Client: Here is a 69-residue minibinder designed against pseudoazurin from Alphaproteobacteria.

The target: MKKPPTTLMLSAILWLLASGNYSNAAEIEVKMLNRGEKGPMVFEPDFVQANPGDTISFIATDRGHDVMSIPGMLPEKAKSFKSKMGENFSITLQDEGVYGVKCSPHYGMGMVALIVIGKPVNEAEATGKTHPGKAKQRFSELFKLMSQH

The starting design: MYTEEDLRYVKELLPGGEALLLEKDPDIVIEQLRIQTEFFREEGDISQEEYDRAMRIADDMQRYVDENR

How does it sit?

Consultant: All structures and binding outcomes here come from computation, not measurement. The binder lays its third helix across a patch made mostly of target loops. Binder Gln32 and Gln36 hydrogen-bond to target His106, while binder Ile35, Phe39 and Phe40 cover a hydrophobic area around target Met41 and Met109. Binder Glu31 and Glu42 form salt bridges with target Arg63 and Arg35, respectively. From the second helix, binder Ala19 rests on target Ser104 and Pro105.

Client: What happens with p.Glu31Ala, which removes the binder's salt bridge to target Arg63?

Consultant: It is predicted to weaken binding, so the starting design remains the current lead. The mutant cannot be placed on the target reliably, which leaves the lost charge pair as a plausible but unconfirmed cause.

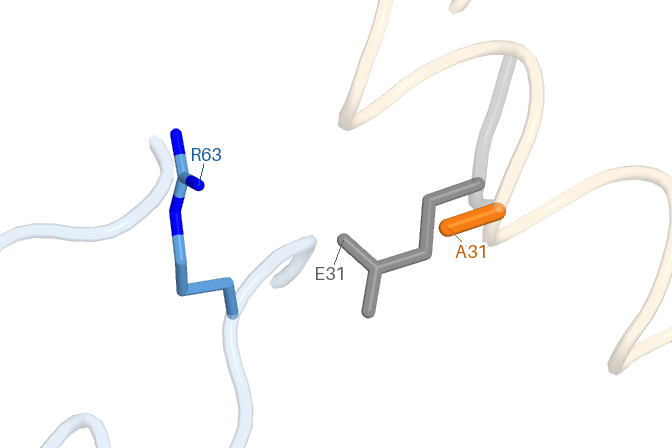
Binder p.Glu31Ala beside target Arg63, with the old side chain gray, the new one orange and target residues blue. These views use one predicted model apiece and draw its polar contacts as dashes; the description keeps to bonds found in a majority of the models.

Client: Binder Gln36 hydrogen-bonds to target His106 and lies against both it and Met109. What does p.Gln36Met do?

Consultant: This mutant is a better predicted binder and becomes the current lead. Methionine gives up the hydrogen bond but stays against target His106. A flexible, nonpolar side chain probably suits these methionine-rich surroundings better than an amide.

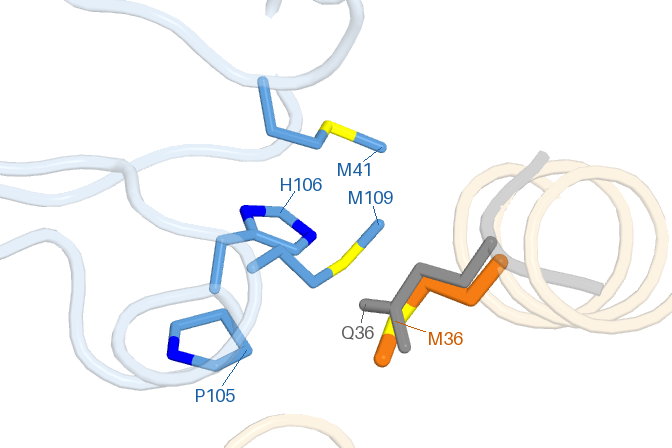
Binder p.Gln36Met among target Met41, Pro105, His106 and Met109.

Client: One helical turn along, binder Phe40 touches target Met109. How about p.Phe40Tyr?

Consultant: It is predicted to strengthen binding and is carried forward. The ring still meets target Met109, so the contacts do not explain the gain. The added hydroxyl may suit a partly exposed position.

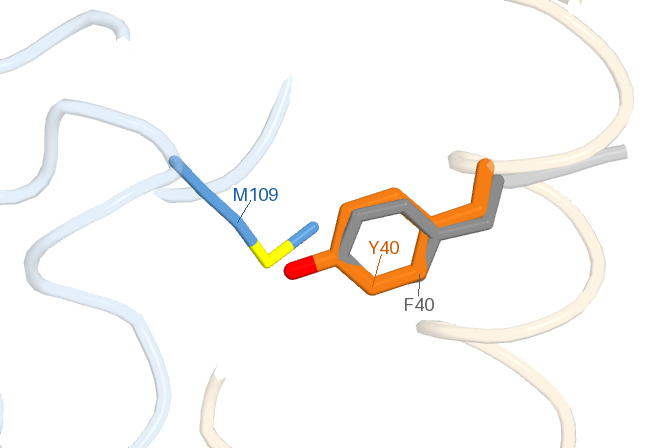
Binder p.Phe40Tyr next to target Met109.

Client: Gly16, in a binder loop, only grazes target Pro105. What comes of p.Gly16Trp?

Consultant: A far poorer predicted binder, which is dropped. Tryptophan reaches target Tyr107 and Pro132, and binder Phe39 gains contact with target Asn34. Added contact need not help: the loop may depend on glycine's small size or its unusual backbone angles.

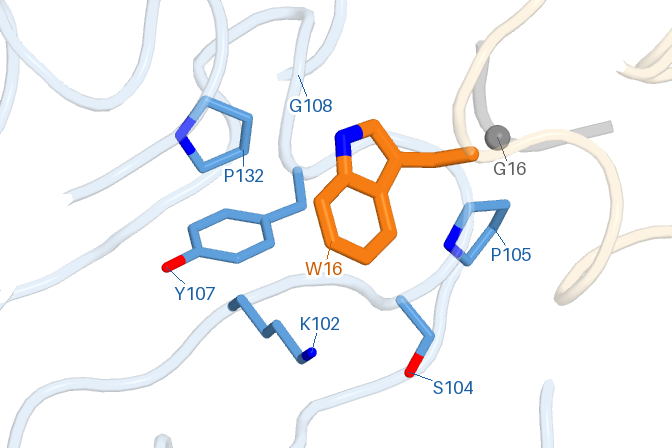
Binder p.Gly16Trp near target Pro105, Tyr107 and Pro132.

Client: Another binder loop residue, Glu23, leans on target Met85. And p.Glu23Asp?

Consultant: That is predicted to weaken binding, so glutamate stays. Aspartate keeps both the charge and the contact with target Met85, leaving no clear explanation. Perhaps the shorter side chain places its carboxylate less comfortably.

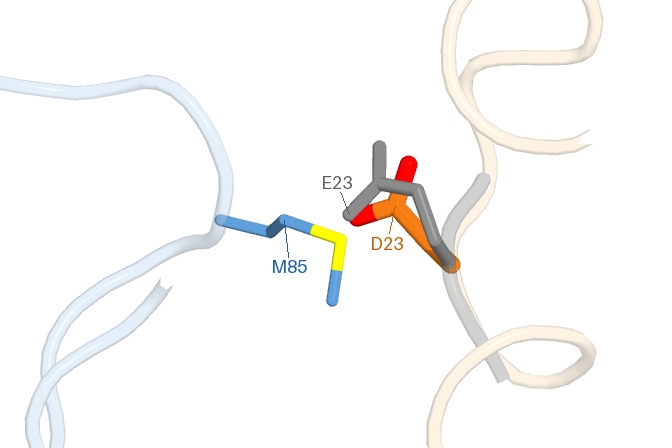
Binder p.Glu23Asp alongside target Met85.

Client: Back at binder Gly16, with its faint touch on target Pro105, what about p.Gly16Val?

Consultant: Predicted binding weakens sharply, and glycine is kept. Valine hardly reaches target Pro105 either, and binder Ile28 loses contact with target Met85. Two very different replacements fare badly, which supports the idea that this loop needs glycine's backbone freedom.

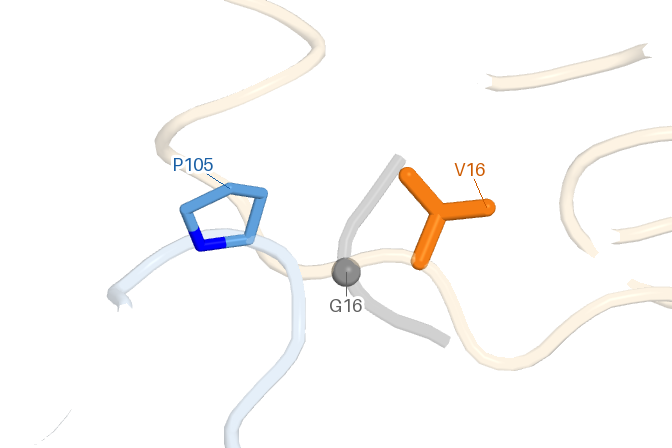
Binder p.Gly16Val with target Pro105.

Client: Ile28, on the binder's third helix, sits against target Arg63 and Met85. How does p.Ile28Arg fare?

Consultant: It is a much poorer predicted binder and is set aside. The new arginine lies against target Arg63, bringing two positive charges together, and binder Glu31 loses its salt bridge to that residue. Repulsion is the likely cause.

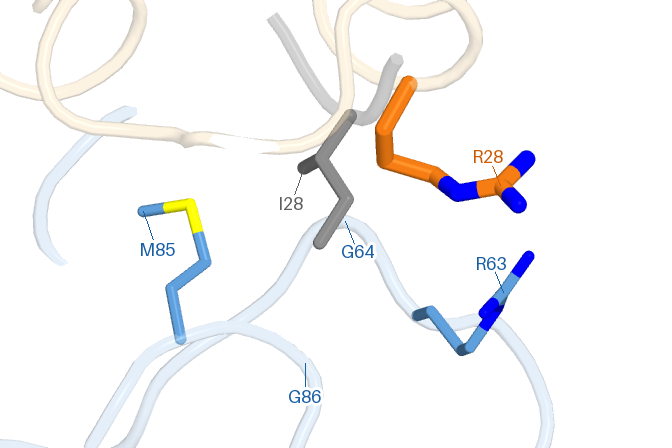
Binder p.Ile28Arg near target Arg63, Gly64 and Met85.

Client: Leu22, on the binder's second helix, has no lasting contact with the target. What is the result of p.Leu22Ser?

Consultant: The mutation is predicted to strengthen binding, and it joins Met36 and Tyr40 in the current lead. Serine makes no consistent target contact either, so any benefit is presumably indirect, perhaps through how the binder's helices settle.

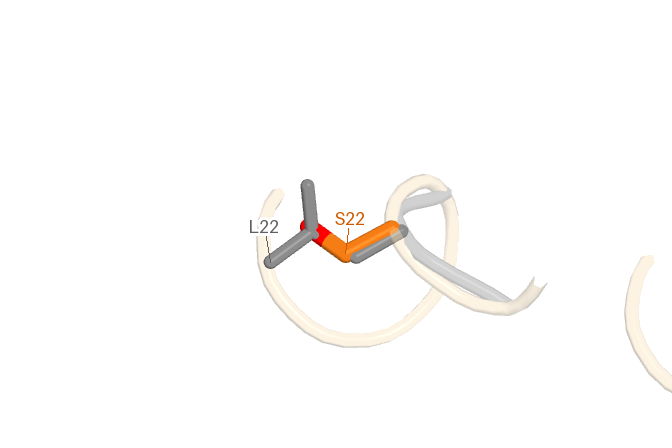
Binder p.Leu22Ser, with no target residue near enough to draw.

Client: Binder Gln32 hydrogen-bonds to target Asn34 and His106 and touches Gly64. What follows from p.Gln32His?

Consultant: This is a better predicted binder and takes over as the current lead. Histidine keeps the hydrogen bond to target Asn34 and nestles against Asn34, Met41, Gly64 and His106. Its ring seems to fill the site while still offering a polar partner.

Other contacts rearrange. Target Arg63 now pairs with binder Asp25 in place of Glu31, and binder Tyr40 hydrogen-bonds to the backbone of target Met109. Binder Ile28 and Phe39 let go of target Met85 and Arg35, respectively.

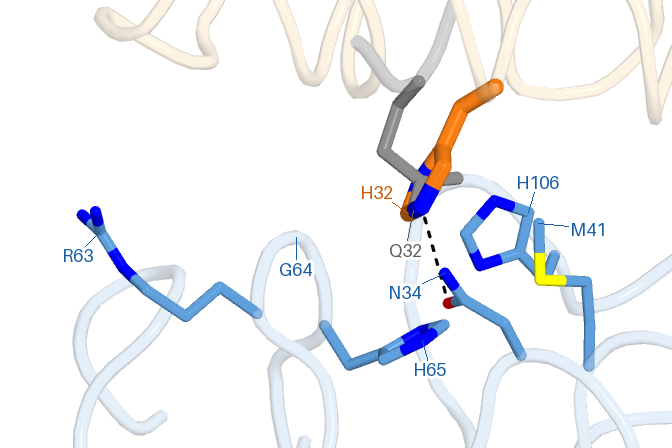
Binder p.Gln32His amid target Asn34, Met41, Gly64 and His106.

Client: That leaves binder Ile28 touching just target Arg63. What does p.Ile28Val change?

Consultant: Predicted binding is about the same, and isoleucine stays. Valine still meets target Arg63, suggesting that isoleucine's extra carbon contributes little.

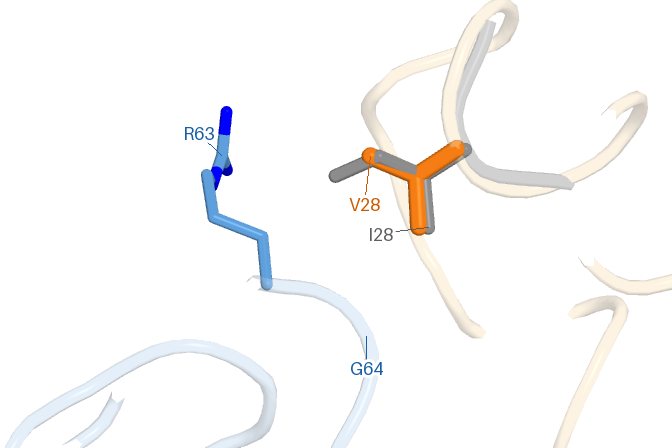
Binder p.Ile28Val beside target Arg63 and Gly64.

Client: Ala54, on the binder's fourth helix, makes no regular target contact. And p.Ala54Leu?

Consultant: It leaves predicted binding essentially unchanged and is not adopted. Leucine also stays off the target, which probably explains the tolerance. Binder Phe39 picks up target Lys134, without evident benefit.

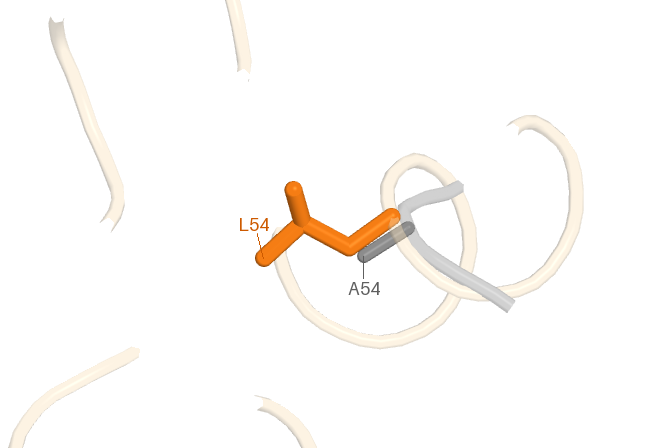
Binder p.Ala54Leu, with no target residue within drawing range.

Client: Binder His32 hydrogen-bonds to target Asn34 and also contacts Met41, Gly64 and His106. What happens with p.His32Ser?

Consultant: It is predicted to weaken binding greatly, so histidine is retained. Serine hydrogen-bonds to target His106, but the ring's packing is gone and the binder shifts. Binder Ile35 gains target Asn34 and binder Glu38 pairs with target Arg35, while binder Tyr40 loses its hydrogen bond. Serine is probably too small to anchor this site.

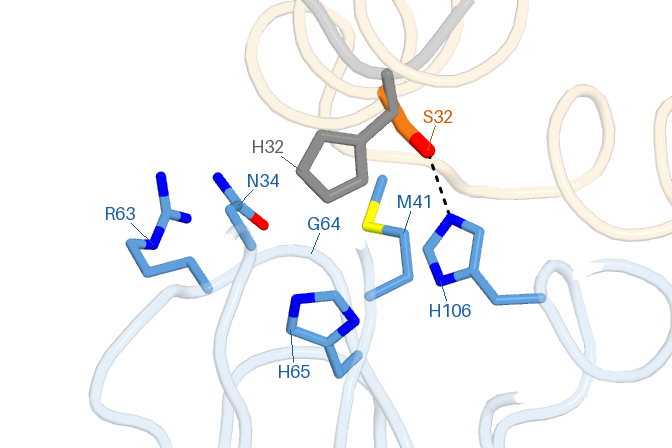
Binder p.His32Ser among target Asn34, Met41, Gly64 and His106.

Client: Ile35, midway along the binder's third helix, rests on target Met41. How about p.Ile35Tyr?

Consultant: The mutant is a far poorer predicted binder, and the current lead stands. Tyrosine still touches target Met41, and binder Phe39 gains target Lys134. However, binder His32 no longer fits snugly against target Asn34, and binder Tyr40 loses its hydrogen bond. The larger ring may push its neighbours out of place.

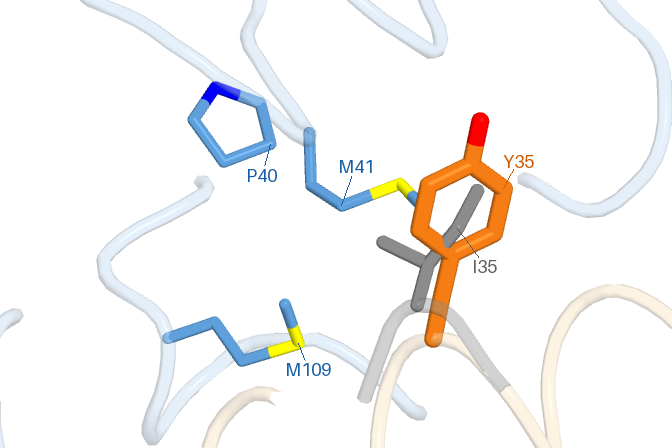
Binder p.Ile35Tyr near target Pro40, Met41 and Met109.

Client: Returning to binder His32, bonded to target Asn34 and tucked against Met41, Gly64 and His106, what does p.His32Ile give?

Consultant: Much weaker predicted binding, so it is not kept. Isoleucine holds on to target Met41, Gly64 and His106 but loses Asn34 altogether. Again binder Phe39 gains target Lys134 and binder Tyr40 loses its hydrogen bond. Taken with glutamine and serine, this suggests the site favors both bulk and a hydrogen bond to target Asn34.

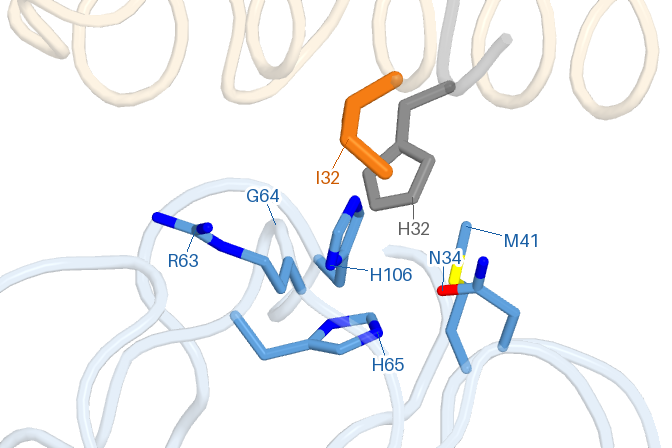
Binder p.His32Ile with target Asn34, Met41, Gly64 and His106.

Client: What about p.Ile28Trp, where the binder's isoleucine lies against target Arg63?

Consultant: That is predicted to weaken binding severely and is discarded. Tryptophan reaches target Gly64, Pro105 and His106 instead. Binder His32 loses target Gly64 and Asn34, hydrogen bond included, although binder Phe39 gains target Lys134. The big ring appears to intrude on the histidine's site.

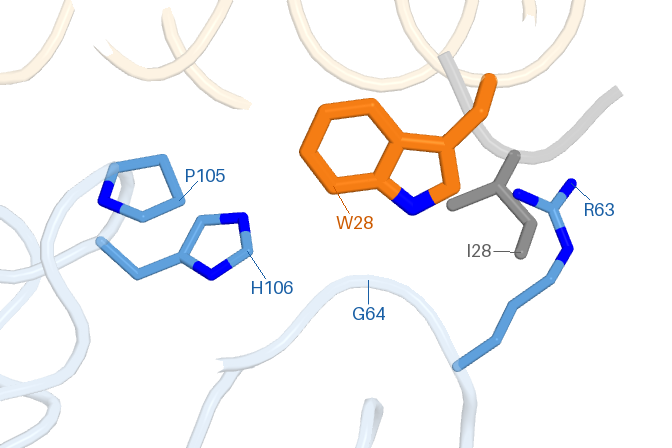
Binder p.Ile28Trp near target Arg63, Gly64, Pro105 and His106.

Client: In the current lead, binder Phe39 sits on target Met109. How does p.Phe39Trp compare?

Consultant: It makes a much poorer predicted binder, so phenylalanine remains. Tryptophan keeps target Met109 and adds Pro40 and Lys134, so the contacts do not account for the drop. The wider ring may fit only with strain.

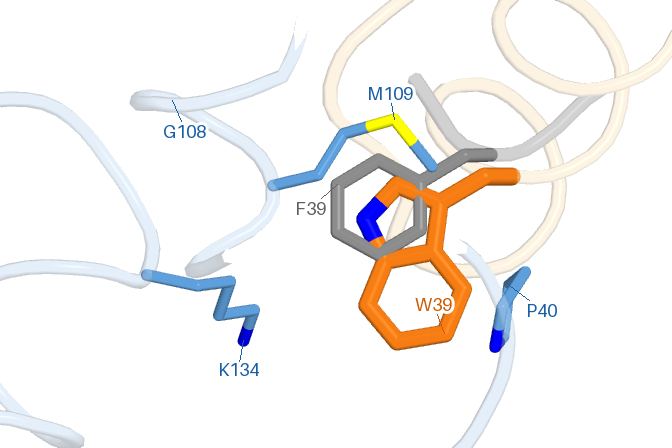
Binder p.Phe39Trp beside target Pro40, Gly108, Met109 and Lys134.

Client: Binder Glu31 now only brushes target Asn34. What is the effect of p.Glu31Leu?

Consultant: Predicted binding holds about level, and the current lead is unchanged. Leucine brushes target Asn34 just as lightly, and binder Phe39 gains target Lys134. The earlier alanine mutation removed a salt bridge, but binder Asp25 now supplies that, which may be why the glutamate has become replaceable.

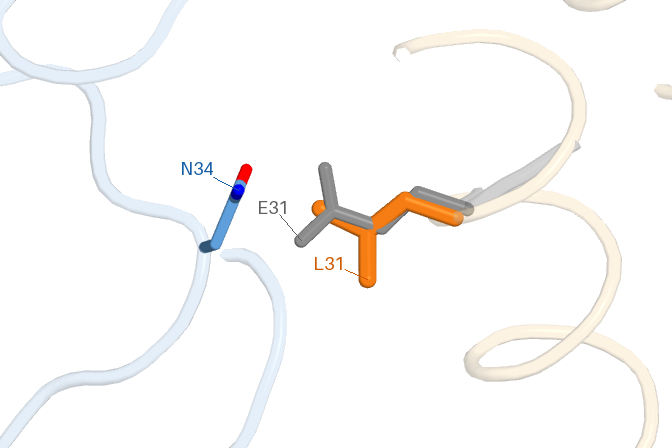
Binder p.Glu31Leu next to target Asn34.

Client: And p.Ile28Thr, at the binder position that leans on target Arg63?

Consultant: There is no appreciable change in predicted binding, so isoleucine is kept. Threonine maintains the contact. Binder Glu23 gains a salt bridge to target Arg63 and settles against target Gly64, hydrogen-bonding to its backbone, while binder Tyr40 loses its hydrogen bond. These changes may offset each other. As with valine, a compact branched side chain seems sufficient.

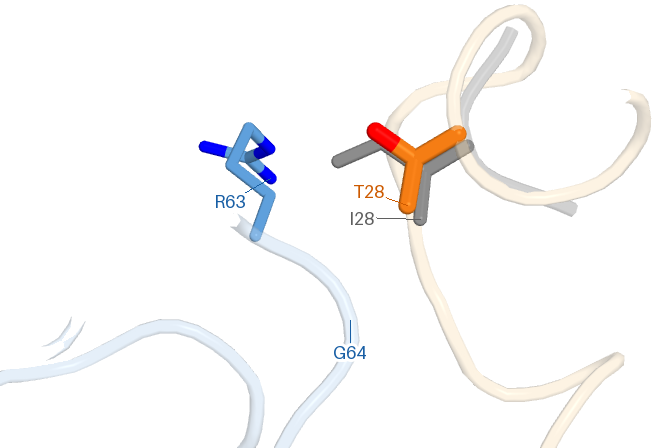
Binder p.Ile28Thr alongside target Arg63 and Gly64.

Client: Asp25, in a binder loop, forms the salt bridge with target Arg63. What does p.Asp25Trp do?

Consultant: It is predicted to weaken binding by a wide margin and is not carried forward. Tryptophan lies on target Met85, and the binder moves. Binder Ala19 leaves target Ser104 and Pro105, and binder His32 loosens against target Asn34. Binder Leu14 now meets target Met109, and binder Leu20 meets target Met85 and Pro105. The lost charge pair, the added bulk or both probably unseat the binder.

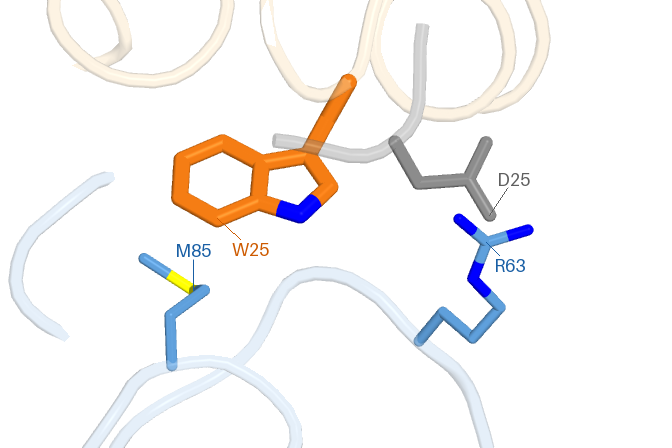
Binder p.Asp25Trp with target Arg63 and Met85.

Client: Which design comes out best overall?

Consultant: The one combining p.Leu22Ser, p.Gln32His, p.Gln36Met and p.Phe40Tyr. It is a far better predicted binder than the starting design, with a confidently modelled interface.

Its sequence: MYTEEDLRYVKELLPGGEALLSEKDPDIVIEHLRIMTEFYREEGDISQEEYDRAMRIADDMQRYVDENR

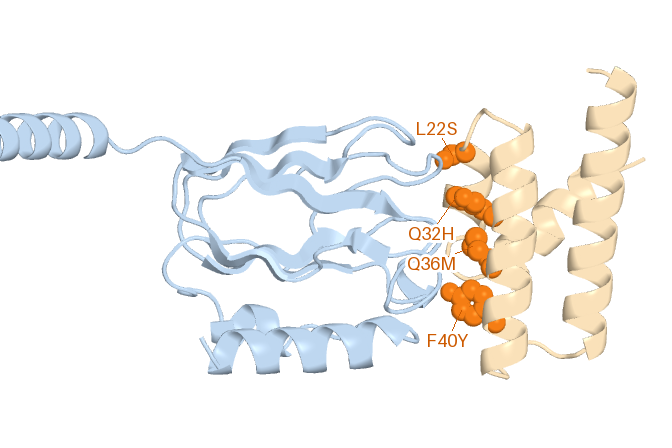
The whole final complex, with the target pale blue, the binder pale orange and side chains that differ from the start as orange spheres.

Client: So what does this target want from a binder?

Consultant: The predictions favor an interface carried by the third helix. At its centre is binder His32, a polar ring that hydrogen-bonds to target Asn34 while fitting against Met41, Gly64 and His106. Nonpolar side chains continue the surface: binder Ile35 on target Met41, binder Met36 on target His106 and Met109, and binder Phe39 on target Met109. Binder Tyr40 covers target Gly108 and Met109 and hydrogen-bonds to the latter's backbone.

Near target Arg63, the predictions favor an acidic partner, here binder Asp25, and a compact branched residue at binder position 28, whether isoleucine, valine or threonine. Elsewhere in the binder they prefer glycine at 16, serine over leucine at 22 and glutamate over aspartate at 23.

They disfavor a positive charge beside target Arg63, a small or purely nonpolar residue at binder position 32, and bigger aromatic side chains at binder positions 16, 25, 28, 35 and 39, even when those touch more of the target.